The target is an SRPBCC family protein from Actinomycetes, or possibly one domain of it.

Target sequence: MHTTIACIIVCKSLRQKGTLMRRVYVSTIFDQPIDVVWASLGDFHRVDKWIRIVHASSVEGAGTEQLPTIGSIRRLTVGEDRHTTRERLVSYDSRARRMTYDLPDAPPFGMTEYLGTIHAVPVTDSHKTFVEWYGQYTCASADEAPTIEDKLRGIYTVFLGDLRDHLTEMASVTPVA

The site combines a helical stretch, from D143 to D165, with loop residues R52, I53, E80, D81 and F109. The binder is a 79-residue minibinder that faces it with two helices.

Starting binder: MSRQLRRALDNLIQQLAEYLEEEVEDYREGVRDAREGRSDESLGEVRERFIERVLQIFANFLENVAFNIKLFGRKDDDR

Predicted starting complex, target first:
């Protein structure tokens, strides 16, 4: 009894203080080459072009519209209820095709901290593109962690599906000339 | 049903199946260990733990269904 209770208390305390970093990971392969994929995926301030439930995206504050600026915030209007969410660019490596973003407001779903990473890599022998999207987060309650994981996995999976649909529609457009 | 909601629900159903398979296997192991005297748990305690965990799995599943319907649900719509 005492040992079991003490073990549970220690594990809960570490998780609740944010010492346990949790991770959710998805990946997929796109048929399009890296520059085509990254033109959409890497356009931090224009996710409304390819994420179906994002109805608007704007740069908060003074930022350059041509290149993502570290620390810039995208203000997104999301879902049928048109709620606002804000995401901040933390790092951007245009050569590696990798970016990270966090949440300047309190994270949703019961998370206490969140960092998202999106990374695209060329599959050199097929001209396809490997994309991975993962979240690293902490939460106050270990009981909520499985539900948070499922929410994030679902969101990443659906958004990558939206990107696939977007890129497929673009590729099907035939130039007139 | 929207393509996004279908993808979200397919993902949740797959996770539910995997979680239930893990709990059934844990239950079978717990019963075996209790019967063979390798555990501090009685058969009744193993059964009660299994029921509680299964109920929690379904509660989490239903919450996530509701979440995904709200987030990705649309009237049969233009996409």
């Amino acid at each position: 009894m005492h040992t079991t209770i003490a073990c549970i208390i220690v594990c809960k305390s570490l998780r609740q203080k944010g010492t346990l970093m949790r991770r959710v990971y998805v990946s997929t392969i796109f048929d399009q080459p890296i520059d085509v994929v990254w033109a959409s995926l890497g356009d931090f301030h224009r996710v409304d072009k390819w994420i179906r439930i994002v109805h608007a995206s704007s740069v908060e504050g003074a930022g350059t519209e041509q290149l993502p600026t570290i620390g810039s915030i995208r203000r997104l209007t999301v879902g049928e209820d048109r709620h606002t969410t804000r995401e901040r660019l933390v790092s951007y490596d245009s050569r590696a095709r990798r970016m990270t973003y966090d949440l300047p407001d309190a994270p949703p779903f019961g998370m206490t901290e969140y960092l998202g990473t999106i990374h695209a890599v060329p599959v050199t022998d097929s001209h396809k593109t490997f994309v991975e999207w993962y979240g690293q987060y902490t939460c106050a309650s270990a009981d909520e962690a499985p539900t948070i994981e499922d929410k994030l996995r679902g969101i990443y999976t659906v958004f990558l599906g939206d990107l696939r649909d977007h890129l497929t529609e673009m590729a099907s457009v035939t130039p007139v000339a | 049903m929207s393509r996004q909601l279908r993808r979200a629900l397919d993902n949740l159903i797959q996770q539910l199946a995997e979680y239930l398979e893990e709990e059934v296997e844990d239950y079978r192991e717990g019963v075996r260990d209790a019967r063979e005297g390798r555990s501090d748990e009685s058969l009744g305690e193993v059964r009660e733990r299994f029921i509680e965990r299964v109920l929690q799995i379904f509660a989490n599943f239903l919450e996530n269904v509701a979440f995904n319907i709200k987030l990705f649900g649309r009237k049969d719509d233009d996409r």

All structures and outcomes here are computed predictions, not measurements. Each mutant changes the binder and is compared with the current lead, initially the starting design.

## Q14R/Y19R/F67W

Does Q14R/Y19R/F67W improve or worsen predicted binding? It improves it, and becomes the lead. On helix 1, Y19 hydrogen-bonds to target D150, whereas R19 forms salt bridges with both E149 and D150, despite the target's R153 nearby. On helix 2, W67 sets a larger ring against the same target F109, K151 and I155. Either could help, while position 14 makes no steady contact.

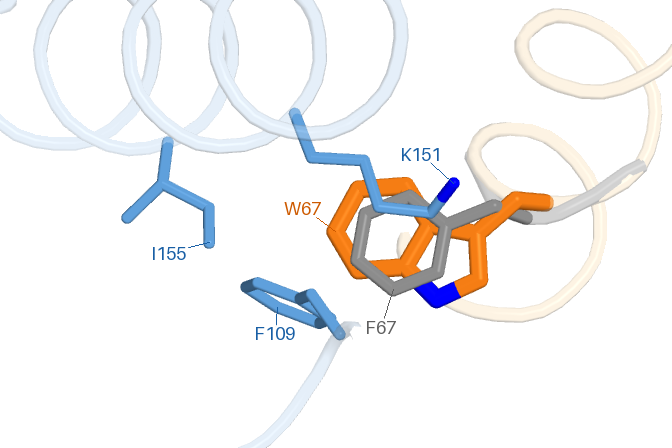
F67W beside target F109, K151 and I155, with the old side chain gray, the new one orange and target residues blue. In every panel, a dashed line is a polar contact in that particular model; the text counts only contacts that most of the models share.

## F72I/G73A/R74K

Would F72I/G73A/R74K bind more weakly or more strongly? Much more weakly, the prediction says, with no reliable pose. In the lead, F72 on helix 2 rests on target I53, V158 and F159, a greasy patch that isoleucine may fill poorly. The two loop mutations could also contribute.

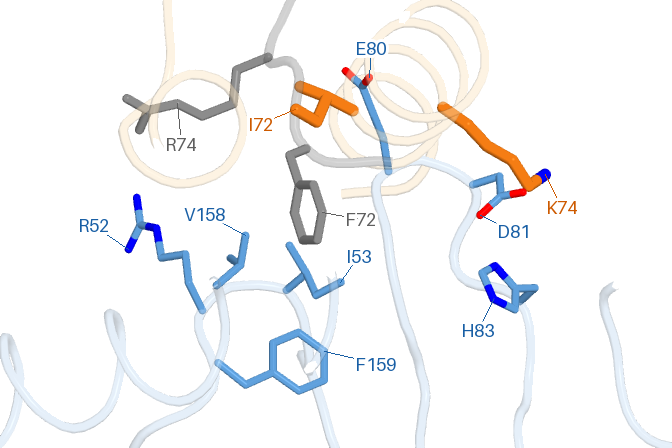
F72I and R74K overlaid on the lead's pose, near target R52, I53, V158 and F159.

## N64S/R74D/R79T

If we make N64S/R74D/R79T, do we lose affinity? Yes, predicted affinity falls sharply. N64 on helix 2 hydrogen-bonds to target D150 and K151, and serine may be too short to reach them. Putting loop residue D74 near target R52 looks attractive on charge alone, but this combination gives no convincing complex.

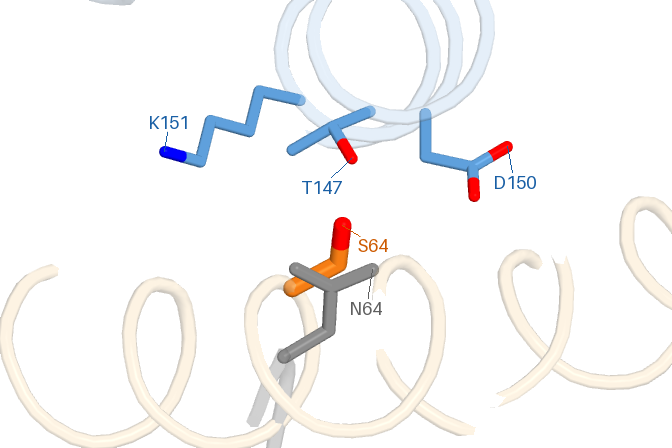
N64S with target T147, D150 and K151.

## Q15D/K75M

Is Q15D/K75M better or worse for modelled binding? Far worse, leaving the binder's placement uncertain. Q15 on helix 1 lies against target D150 and R153, hydrogen-bonding to the latter. Aspartate is shorter and may be repelled by D150. The binder's K75 only grazes target E80, so it seems the lesser loss.

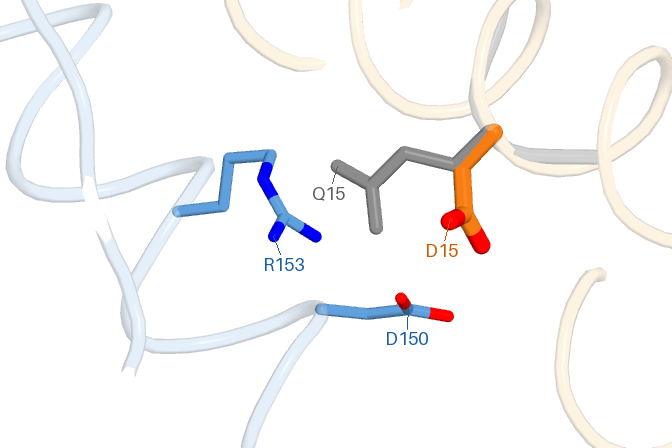
Q15D overlaid on the lead's pose, beside target D150 and R153.

## L71Y/G73N

Should L71Y/G73N bind more weakly or more strongly? Much more weakly, by prediction, and without a settled pose. L71 on helix 2 touches target I53, where a rigid tyrosine ring may not fit. Replacing the binder's G73 may also restrict the loop that follows.

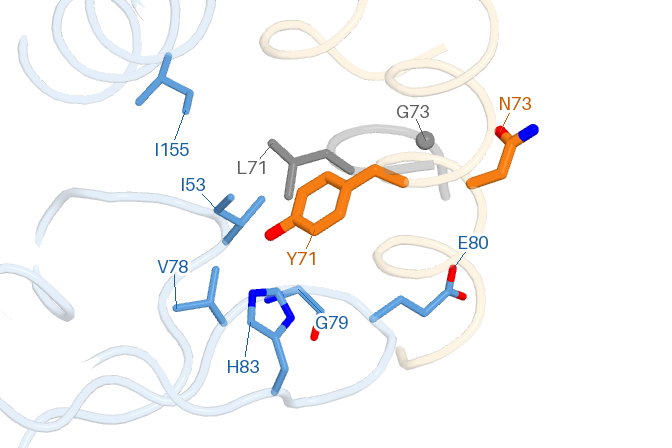
L71Y and G73N overlaid on the lead's pose, near target I53, E80, H83 and I155.

## S2N/I13R

Does S2N/I13R cost us affinity? No, predicted affinity rises, and this becomes the lead. Neither position 2, at the binder's tip, nor position 13 on helix 1 steadily touches the target before or after, so the contacts don't explain the gain.

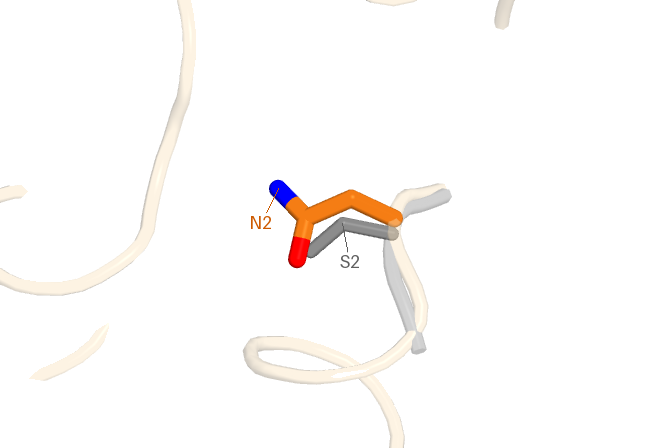
S2N, with no target residue close enough to draw.

## R19D/E63R/R74K

Does R19D/E63R/R74K help or hurt predicted binding? It hurts badly, and no dependable pose emerges. The binder's R19 pairs with target E149 and D150, and its E63 with target K151. Reversing both charges would turn attraction into repulsion, a likelier cause than the conservative R74K.

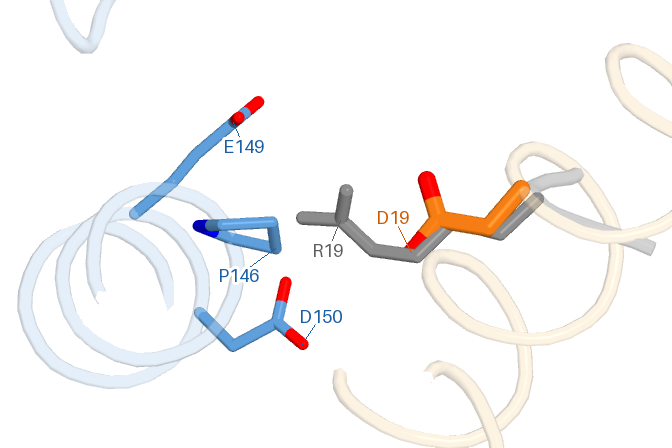
R19D overlaid on the lead's pose, facing target P146, E149 and D150.

## N68A/L71M

Would N68A/L71M bind more weakly or more strongly? More strongly, the model suggests, so it takes the lead. M71 keeps leucine's contact with target I53, and its flexible chain may fit more comfortably. Position 68 makes no steady contact, though alanine could steady helix 2. Meanwhile, the binder's N64 swaps a hydrogen bond to target D150 for one to the T147 backbone, and its F72 loses touch with target F159.

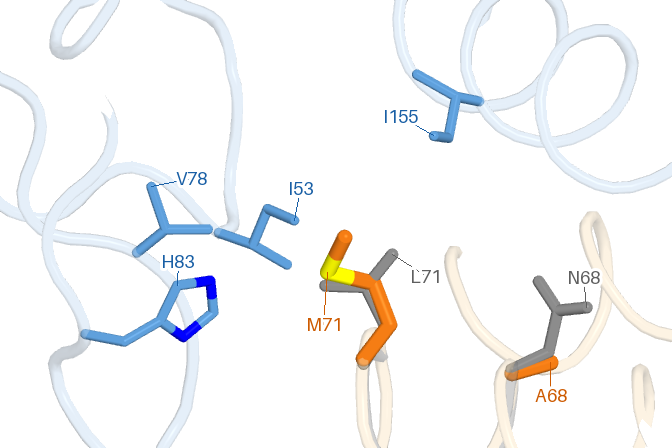
L71M and N68A near target I53, V78, H83 and I155.

## N11V/A17P

If we make N11V/A17P, does affinity drop? Yes, predicted affinity drops steeply, with no clear docking position. N11 only brushes the target around R153 and G154, and A17 makes no steady contact. Proline breaks backbone hydrogen bonding within a helix, so distortion of helix 1 is the likely problem.

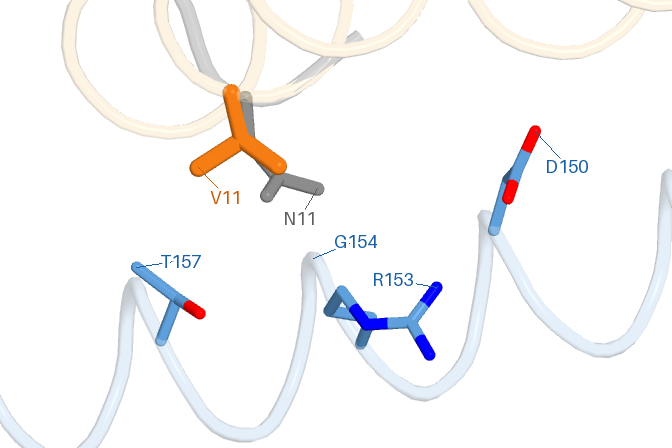
N11V overlaid on the lead's pose, by target D150, R153, G154 and T157.

## E63M/F72D

Does E63M/F72D improve or worsen modelled binding? It worsens it greatly, leaving no trustworthy pose. Methionine cannot keep E63's salt bridge to target K151, and aspartate puts a charge where F72 meets the target's hydrophobic I53 and V158. Either could be costly.

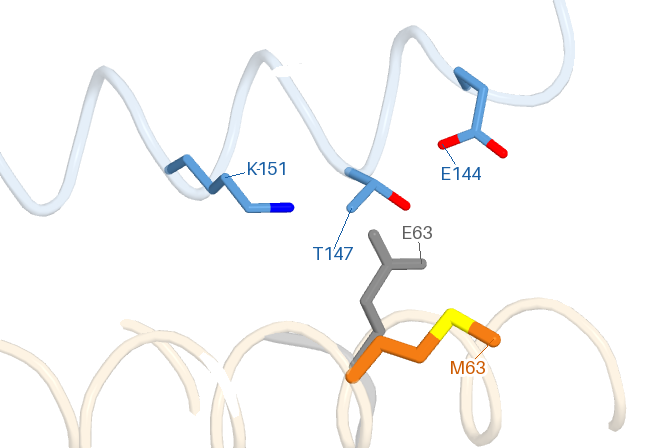
E63M overlaid on the lead's pose, near target E144, T147 and K151.

## R3W/Q4H/E63R

Would R3W/Q4H/E63R bind more weakly or more strongly? Far more weakly, by prediction, and the placement is unreliable. Early in helix 1, R3 forms a salt bridge with target D165 and Q4 hydrogen-bonds to target D162. Tryptophan removes the first partner's charge, histidine may miss the second bond, and E63R again sets a positive charge against target K151.

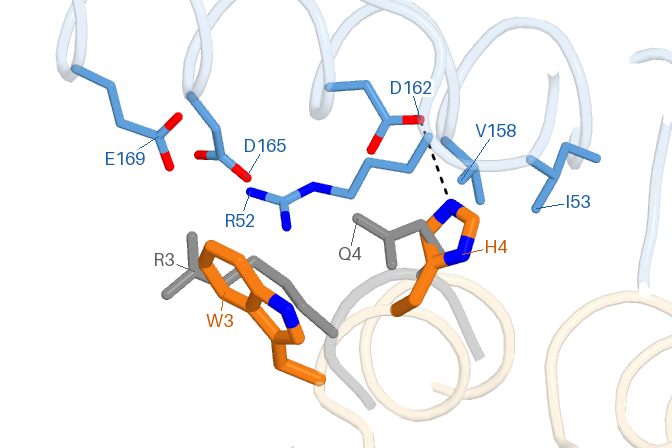
Q4H and R3W near target R52, V158, D162 and D165.

## R7Q/N11V/L62A

Do we lose affinity with R7Q/N11V/L62A? No, we are predicted to gain it, and this becomes the lead. V11 settles against target R153, G154 and T157, which asparagine only skimmed; the side-chain-free glycine plausibly leaves room for it. Position 7 gives up its salt bridge to target D165 and packs against T157 and V158, while the binder's R3 gains hydrogen bonds to the target backbone at V158 and G161. Position 62 has no steady contact. Valine's success in this company points further to proline as the trouble in N11V/A17P.

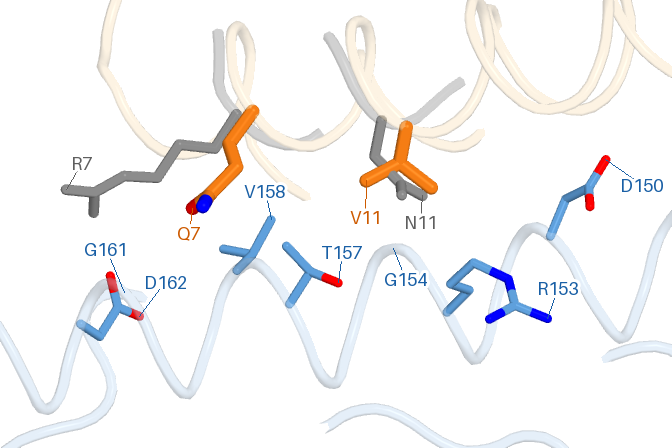
R7Q and N11V along target R153, G154, T157, V158 and G161.

## V11Y/N64W/K75E

Is V11Y/N64W/K75E better or worse for predicted binding? Much worse, with no credible pose. V11 sits close to target G154, and N64 hydrogen-bonds to target K151 and the T147 backbone. Large rings probably crowd both spots, and K75E adds a negative charge near target E80.

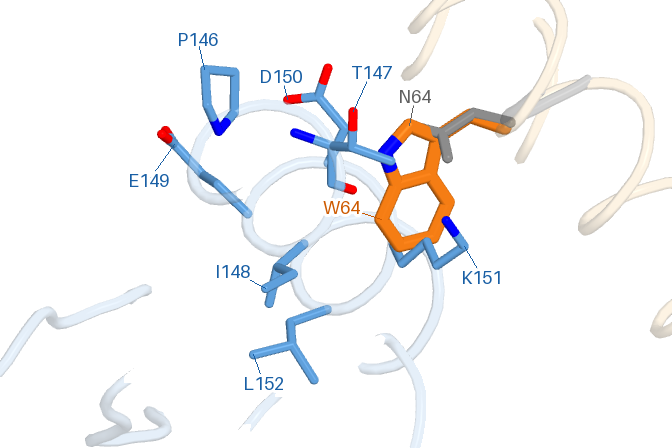
N64W overlaid on the lead's pose, against target T147, D150 and K151.

## Q7N/M71L

Should Q7N/M71L bind more weakly or more strongly? Much more weakly, the model says, and it cannot place the binder with confidence. Asparagine may fall short of Q7's contacts with target T157 and V158, and leucine may fit less well than M71, now touching target I53 and I155. Earlier leads carried L71, however, so the contacts hardly explain so large a drop.

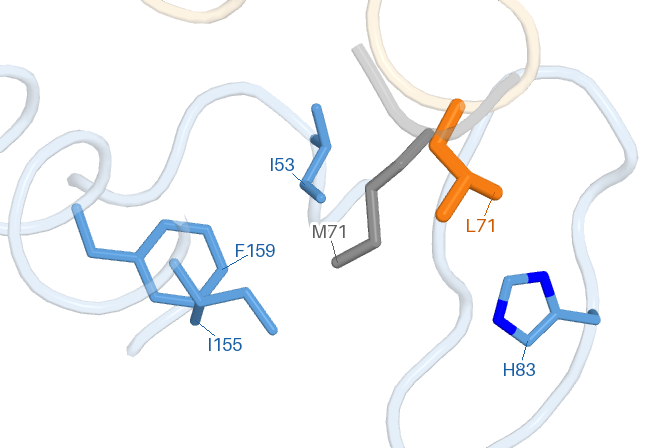
M71L overlaid on the lead's pose, near target I53, H83, I155 and F159.

## Q4M/R19D/E63A

If we make Q4M/R19D/E63A, do we lose affinity? Yes, the predicted loss is large and the pose uncertain. The mutations remove the groups behind Q4's hydrogen bond to target D162, R19's salt bridges to target E149 and D150, and E63's to target K151. Their separate costs are unknown.

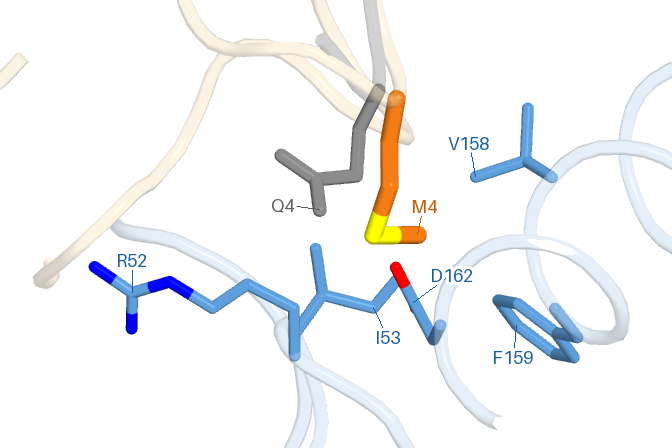
Q4M overlaid on the lead's pose, beside target R52, V158 and D162.

## What the target wants

The best design is the R7Q/N11V/L62A mutant, which also carries Q14R/Y19R/F67W, S2N/I13R and N68A/L71M. Its modelled interface is confident, and it is predicted to bind far better than the start.

Final binder: MNRQLRQALDVLRRQLAERLEEEVEDYREGVRDAREGRSDESLGEVRERFIERVLQIFANFAENVAWAIKMFGRKDDDR

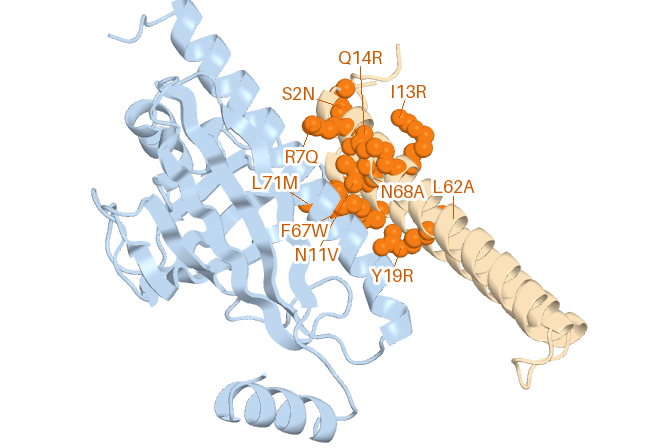
The final complex, with the target pale blue, the binder pale orange and side chains that differ from the start as orange spheres.

Every mutant combines several mutations, so the lessons for single positions are inferences. On helix 1, the predictions favor arginines at 3 and 19, facing the target's acidic D162/D165 and E149/D150. Between them, glutamines at 4 and 15 supply hydrogen bonds, while Q7 and a compact V11 lie against the target helix.

On helix 2, they favor polar N60 and N64 by target T147, an acidic residue at 63 for target K151, and hydrophobic W67, M71 and F72 over target F109, I53, I155 and V158.

They disfavor designs that reverse the paired charges, shorten the polar contact residues, put bulky rings at 11, 64 or 71, give up the ring at 72, or place proline inside helix 1.